Changes to a minibinder against a Cyanophyceae phosphatase

The binder covers a mostly helical surface of a phosphatase from Cyanophyceae. Leucine and phenylalanine side chains give this surface a hydrophobic patch, bordered by polar and charged residues and by loops with exposed backbone groups. The binder has 77 residues and lays two helices across the site. All structures here are computed, and every effect on binding is estimated from those models rather than measured.

Target sequence: MTQIKDFLQISDSISTAGQPTTREFLAIKDSGHQTVINLALIDSPGALTDESQIVQALGLDYVHIPVQWEAPRPQDALRFFEVMNQHQDETIFIHCAANKRVAAFVFLYRVLCLGDDRALALAALHQIWEPNPVWQRFINAMLQEFYPRKAPSF

Starting binder sequence: MNEEAREILEFLRRLFRFFLSAQHEYQRRRKRRSSRRSSRRSGSSREERQFRRLHAMFAFLFAIYERFIEALEAASR

Backbone model:
Amino acid sequence: MTQIKDFLQISDSISTAGQPTTREFLAIKDSGHQTVINLALIDSPGALTDESQIVQALGLDYVHIPVQWEAPRPQDALRFFEVMNQHQDETIFIHCAANKRVAAFVFLYRVLCLGDDRALALAALHQIWEPNPVWQRFINAMLQEFYPRKAPSF
Amino acid sequence: MNEEAREILEFLRRLFRFFLSAQHEYQRRRKRRSSRRSSRRSGSSREERQFRRLHAMFAFLFAIYERFIEALEAASR
Repeated sequence: MTQIKDFLQISDSISTAGQPTTREFLAIKDSGHQTVINLALIDSPGALTDESQIVQALGLDYVHIPVQWEAPRPQDALRFFEVMNQHQDETIFIHCAANKRVAAFVFLYRVLCLGDDRALALAALHQIWEPNPVWQRFINAMLQEFYPRKAPSF
Repeated sequence: MNEEAREILEFLRRLFRFFLSAQHEYQRRRKRRSSRRSSRRSGSSREERQFRRLHAMFAFLFAIYERFIEALEAASR
């Protein structure tokens, strides 16, 4: 598992990476993962055109959320949060081409949804990359719009 | 995109902020209990039902949001 391109384990239940090979999906299955989430475009470098078929043939759930490298959108992140929530009791493997899109989305999920410590979540993101201006603006906009305000008394 | 569509998008995003805030608080409370090895089952069952309702509302809200975005994209073609 750790030999997969740009691999980083976030928690006991969340692993992230760049594009796995066909054989590496066997290792993902054998490590106990139940759901694979792919954030890469179909035409991304190294993309497997039959990835959905490979993953589903191994008995894993497969979710594809294609995220534009040059223009990540709020609805992409909100979809990702919904999928993560749906599978929150599972062991989940999340990948794109080089883990950069995934690292940004997982950072947002940890801070906005899980309430994880921001400094620790940021450190994990920075193990993969320091976001370029497009992605930094996207992250900042998501935090500014969706970071919890003072909790209402419901 | 016209002004009415922008206002609807902003309203839907405010609803998402509300649900994300509720989820954030639930997850903080959940982590705190796990750390303390606190009592489970009775309190956990009620909180589990509340969280499942939040999840269902989030999923429903996202379905509405997604269809609205698709309609806007279709209208701009």

Variant 1. Leu20→Trp enlarges a residue in the binder's first helix that rests against target Phe146. Bearing this substitution, the binder is predicted to bind far less strongly than the starting design. The model finds no reliable placement for it, so new contacts cannot be assigned. The indole ring is probably too bulky for the space that leucine fills. Leu20 stays.

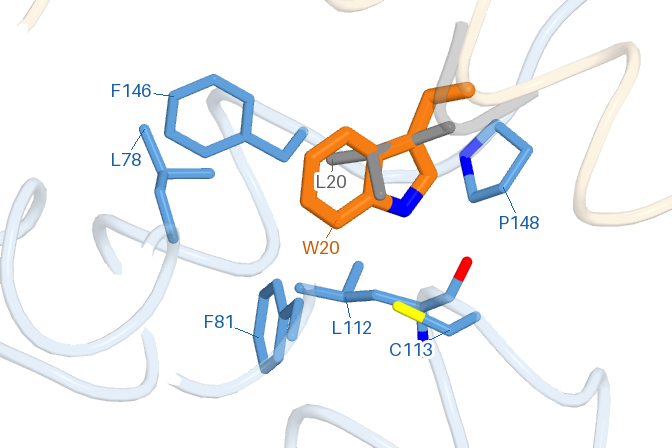
Leu20→Trp, with the old side chain in gray, the new one in orange, and target residues including Leu78, Cys113 and Phe146 in blue. These views use one predicted model apiece and draw its polar contacts as dashes; the text follows the consensus of the predictions, so the two can differ.

Variant 2. His24→Glu replaces a first-helix residue that hydrogen bonds to the backbone of target Val111 and lies against Gly115 and Pro148. In this variant, the modelled interaction with the target is greatly weakened. The binder's position becomes uncertain. A likely reason is that a carboxylate cannot donate a hydrogen bond to a backbone carbonyl, and its charge is costly to bury. The change is dropped.

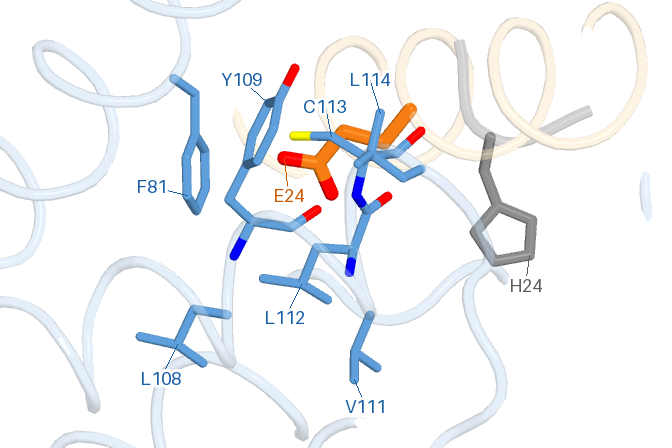
His24→Glu, laid onto the earlier design's pose, with target residues including Val111, Leu112 and Cys113.

Variant 3. Phe16→His alters a first-helix ring that touches target Leu78 and Phe146. With this modification, the binder's predicted affinity falls sharply. No dependable bound arrangement emerges. Histidine is aromatic too, but it is smaller and much more polar, which presumably makes it a poor partner for these hydrophobic side chains. The starting design remains the best so far.

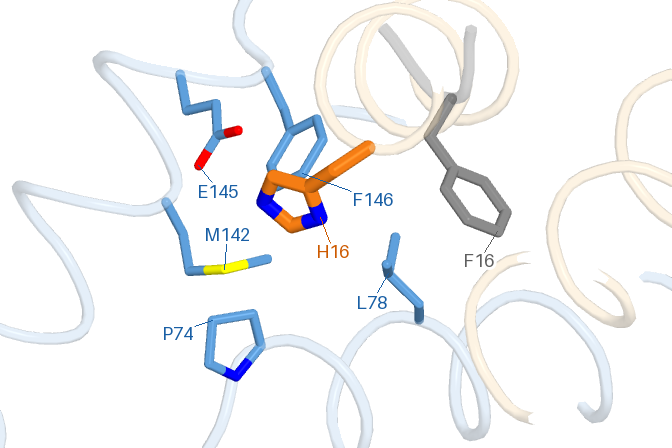
Phe16→His, shown with target Pro74, Leu78, Met142, Glu145 and Phe146.

Variant 4. His55→Thr shortens a residue in the binder's second helix that lies against target Asn85 and Gln86. Think of this change as an upgrade to predicted binding. Threonine keeps the contact with Asn85 and adds no new one, so the contacts alone do not explain the gain. A compact polar side chain may simply fit more easily against this target helix. Thr55 is carried forward.

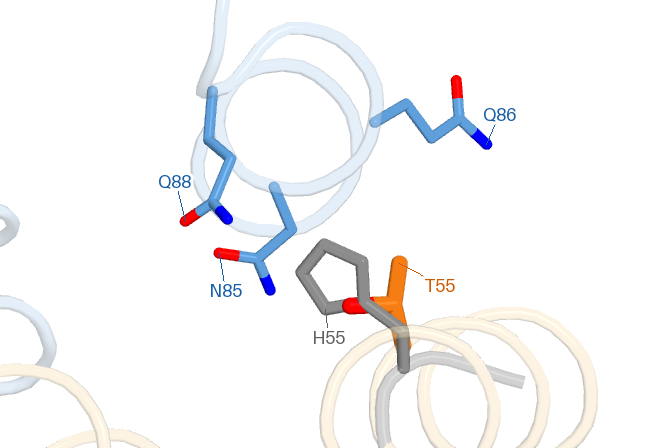
His55→Thr beside target Asn85, Gln86 and Gln88.

Variant 5. Ser21→Tyr puts a large ring at a first-helix position that touches target Pro148. Bearing this substitution, the binder is expected to bind about as strongly as the best design so far. Tyrosine extends along target Pro148, Arg149 and Lys150. Meanwhile binder Phe51 gains contact with target Asn85, and binder Arg17 loses target Arg149. The added contact with long, flexible side chains may be worth little. Ser21 stays.

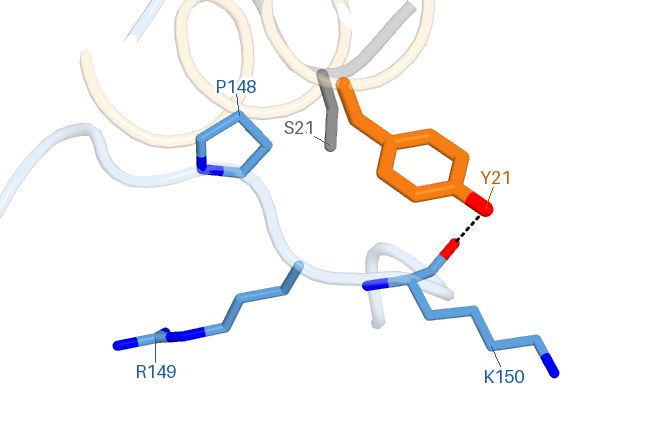
Ser21→Tyr alongside target Pro148, Arg149 and Lys150.

Variant 6. Tyr65→Leu removes a second-helix ring that rests on target Gln75 and Leu78. In this variant, the computed interaction is much weaker. Leucine makes no consistent contact with the target. Hydrophobic character alone seems insufficient here, probably because the side chain needs the reach and broad face of a ring. Tyr65 is retained.

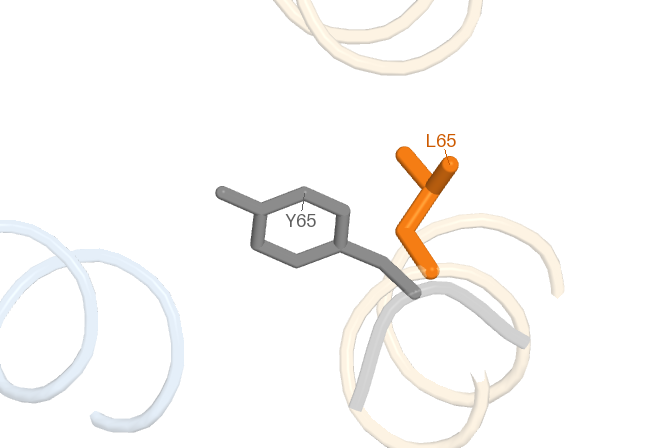
Tyr65→Leu, with the old binder laid onto the new pose and no target residue close enough to be drawn.

Variant 7. Phe62→Leu replaces the ring one turn earlier on the same helix, which contacts target Gln75, Leu78 and Arg79. Modified in this way, the binder has far lower predicted affinity. Leucine touches target Leu78 and Phe146, and the binder shifts. Binder Leu20 and Gln23 pick up contacts with target Cys113, as does binder Arg52 with target Asn85. However, binder Gln27 loses its hydrogen bond to target Gln88, Arg30 its salt bridge to target Asp89, and Lys31 its hydrogen bond to the target Leu114 backbone. The phenyl ring may therefore set an orientation on which distant polar contacts depend. Phe62 stays.

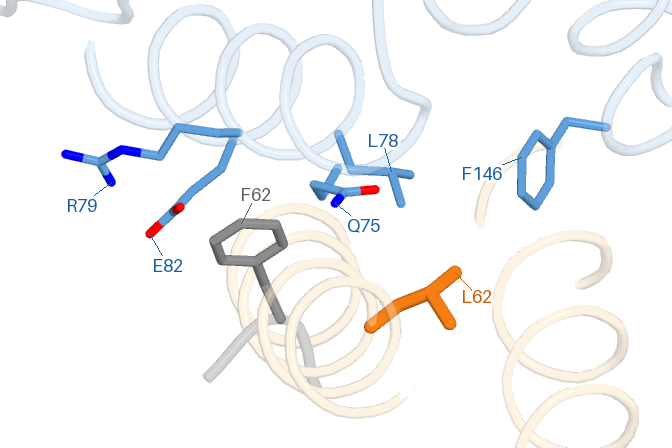
Phe62→Leu among target Gln75, Leu78, Arg79, Glu82 and Phe146.

Variant 8. Ala59→Tyr adds bulk where the binder's second helix meets target Glu82. Think of it as a downgrade to modelled binding. Tyrosine still contacts only Glu82, and binder Arg17 loses touch with target Arg149. A methyl group probably lets the helices sit close together, whereas the ring takes up room without finding another partner. The change is dropped.

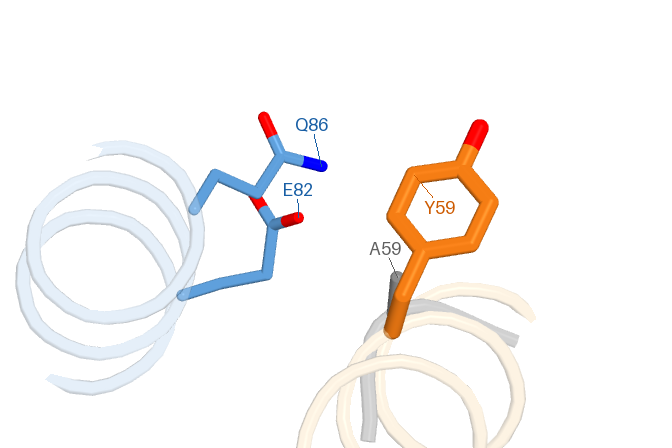
Ala59→Tyr next to target Glu82 and Gln86.

Variant 9. His24→Gln changes a binder residue that, in the best design so far, lies against target Gly115 and Pro148 without its original hydrogen bond. Bearing this substitution, the binder is predicted to bind more strongly. Glutamine keeps those contacts, rests against target Leu112, and hydrogen bonds to the backbones of Val111 and Leu112. Elsewhere, binder Leu20 reaches target Cys113, binder Tyr26 hydrogen bonds to target Gln88, and binder Arg17 trades target Arg149 for Tyr147. Glutamate has nearly the same shape and fares badly here, which suggests that the benefit comes from a neutral amide able to donate to backbone carbonyls. Gln24 is carried forward with Thr55.

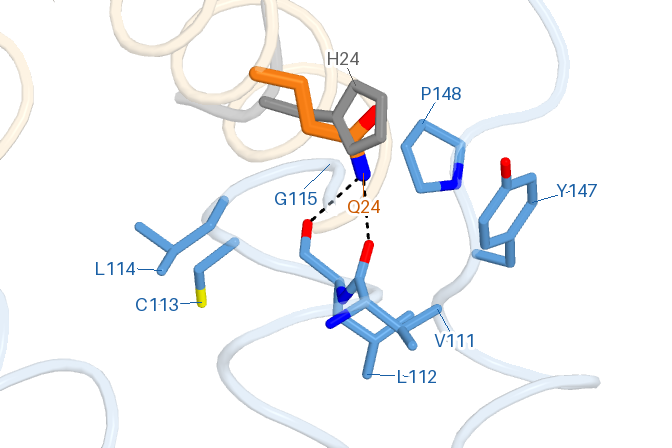
His24→Gln with target Val111 through Gly115, Tyr147 and Pro148.

Variant 10. Ser21→Gly removes a binder side chain that now only grazes target Pro148, Ala151 and Pro152. In this variant, the predicted interaction is essentially preserved. Glycine makes similarly faint contact with target Pro148, Arg149 and Ala151. Since neither tyrosine nor glycine makes much difference, the position appears to be peripheral. Ser21 is kept.

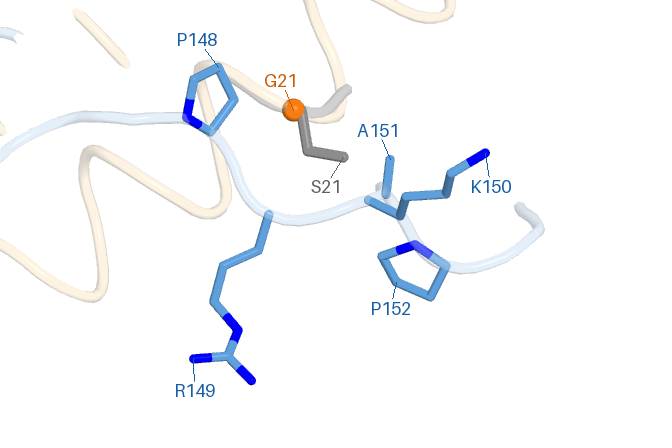
Ser21→Gly near the target stretch from Pro148 to Pro152.

Variant 11. Gln27→His replaces a first-helix amide that hydrogen bonds to target Gln88 and leans on Leu114. With this modification, computed affinity holds about steady. Histidine keeps the Leu114 contact but not the hydrogen bond, while binder Arg30 forms its own bond to Gln88. Binder Lys31 loses its bond to the Leu114 backbone, and binder Thr55 loses a contact it has regained with target Gln86. The new Arg30 bond may offset these losses. Gln27 stays.

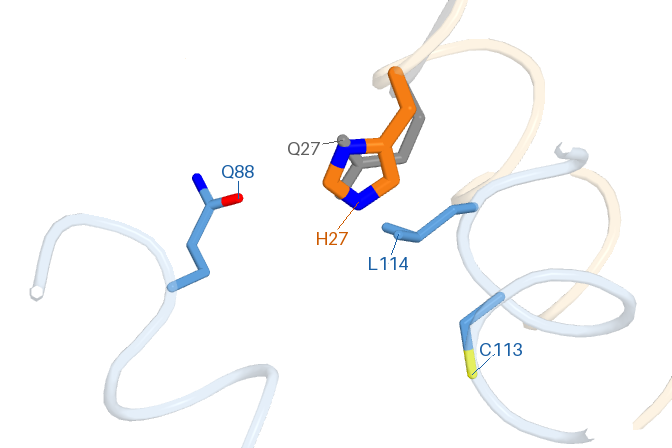
Gln27→His with target Gln88, Cys113 and Leu114.

Variant 12. Arg13→Lys exchanges one positive residue for another where the binder's first helix touches target Glu145 and Phe146. Think of it as a neutral change for predicted binding. Lysine holds these contacts and forms a salt bridge with Glu145. Surface salt bridges compete with water and often add little, which may be the case here. Arg13 is retained.

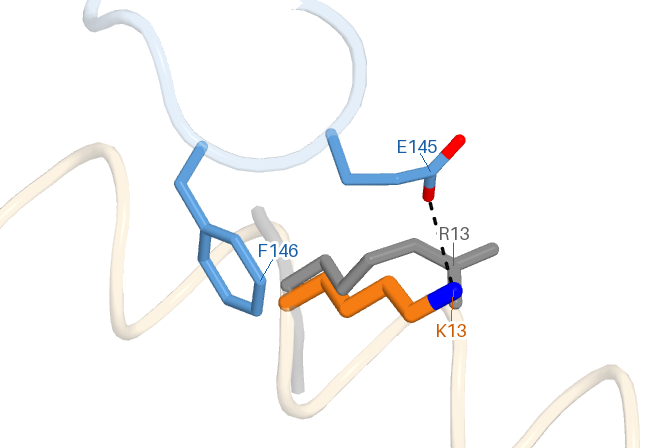
Arg13→Lys beside target Glu145 and Phe146.

Variant 13. Tyr26→Phe removes the hydroxyl from a first-helix residue that hydrogen bonds to target Gln88. Bearing this substitution, the binder is expected to bind less strongly. The remaining ring only brushes Gln88, and binder Tyr65 loses contact with target Gln75. Because the side chains differ only by the hydroxyl, the missing hydrogen bond is the likeliest cause. Tyr26 stays.

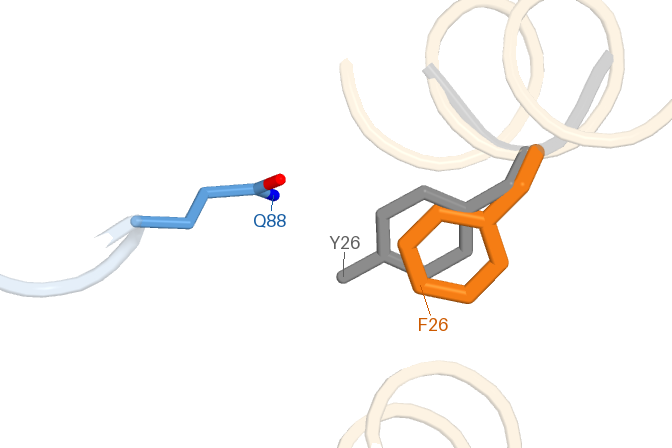
Tyr26→Phe near target Gln88.

Variant 14. Lys31→Arg alters a first-helix residue that hydrogen bonds to the backbone of target Leu114 and forms a salt bridge with Asp116. In this variant, the modelled interaction keeps about the same strength. Arginine makes the same contacts, so either long, positively charged donor seems to suit this target loop. Lys31 is kept.

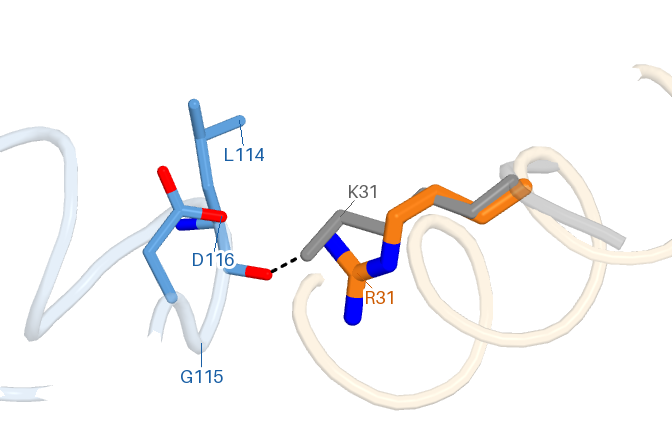
Lys31→Arg with target Leu114, Gly115 and Asp116.

Variant 15. Phe51→Tyr adds a hydroxyl to a second-helix ring lying against target Asn85 and Gln88. So modified, the binder shows little change in predicted affinity. Tyrosine stays against Gln88 and hydrogen bonds to it, but leaves Asn85, and binder Thr55 loses target Gln86. The new bond and the lost packing may roughly cancel. The change is not carried forward.

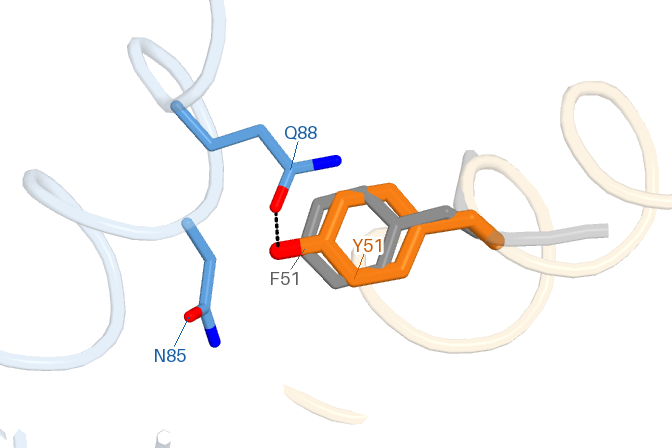
Phe51→Tyr beside target Asn85 and Gln88.

Variant 16. Arg40→Asn removes a positive charge from a second-helix position that has no persistent contact with the target. Think of this change as neutral for computed binding. Asparagine finds no partner on the target either, as expected for a position outside the interface. Arg40 stays.

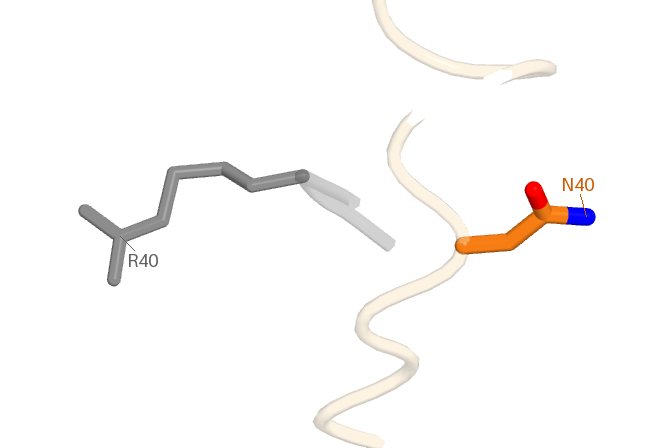
Arg40→Asn, with the old binder laid onto the new pose and no target residue near enough to show.

Variant 17. Glu48→Asp shortens an acidic second-helix residue that sits near target Asp89, which is also negative. Bearing this substitution, the binder is predicted to bind with about the same strength. Aspartate no longer approaches Asp89 closely and makes no consistent target contact. Any repulsion relieved is probably weak and screened by water. Glu48 is retained.

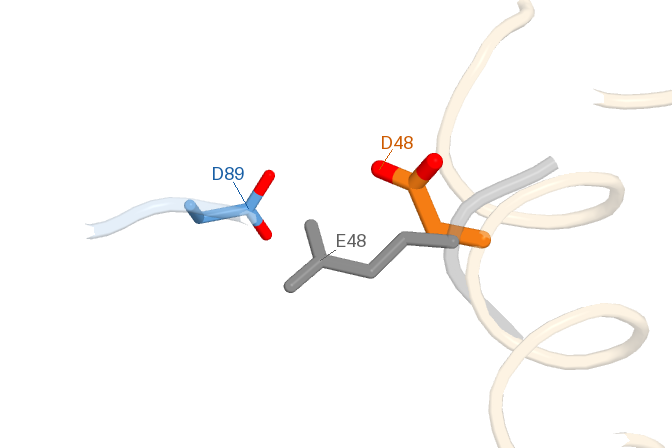
Glu48→Asp, shown with target Asp89.

The best design overall is variant 9, which carries His24→Gln/His55→Thr. Its predicted binding is far better than that of the starting design, and its interface is modelled with confidence.

Final binder sequence: MNEEAREILEFLRRLFRFFLSAQQEYQRRRKRRSSRRSSRRSGSSREERQFRRLTAMFAFLFAIYERFIEALEAASR

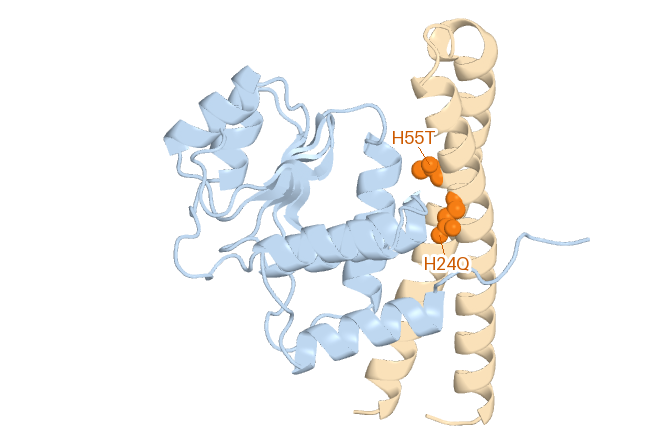
The whole final complex, with the target in pale blue, the binder in pale orange, and the side chains from His24→Gln/His55→Thr as orange spheres.

Against this target, the predictions favor a closely fitted hydrophobic center over target Leu78 and Phe146, supplied by binder Phe16, Leu20, Phe62 and Tyr65. Position 16 appears to need a nonpolar ring, position 20 a medium-sized aliphatic side chain, and positions 62 and 65 the reach of aromatic rings. Where the binder's second helix passes target Glu82 and Asn85, compact residues are favored, with alanine at 59 and threonine at 55.

Around that center, the predictions favor well-placed hydrogen bonding groups: a neutral amide at binder position 24 for the backbones of target Val111 and Leu112, and a tyrosine hydroxyl at 26 for target Gln88. Lysine and arginine serve about equally at binder positions 13 and 31, which face target Glu145 and Asp116. Binder positions 21, 27, 40, 48 and 51 tolerate the changes tried, and an extra contact at the rim does not by itself improve predicted binding.

The models advise against a polar ring at binder position 16, a large aromatic at 20 or 59, a negative charge at 24, loss of the hydroxyl at 26, and leucine in place of the rings at 62 and 65.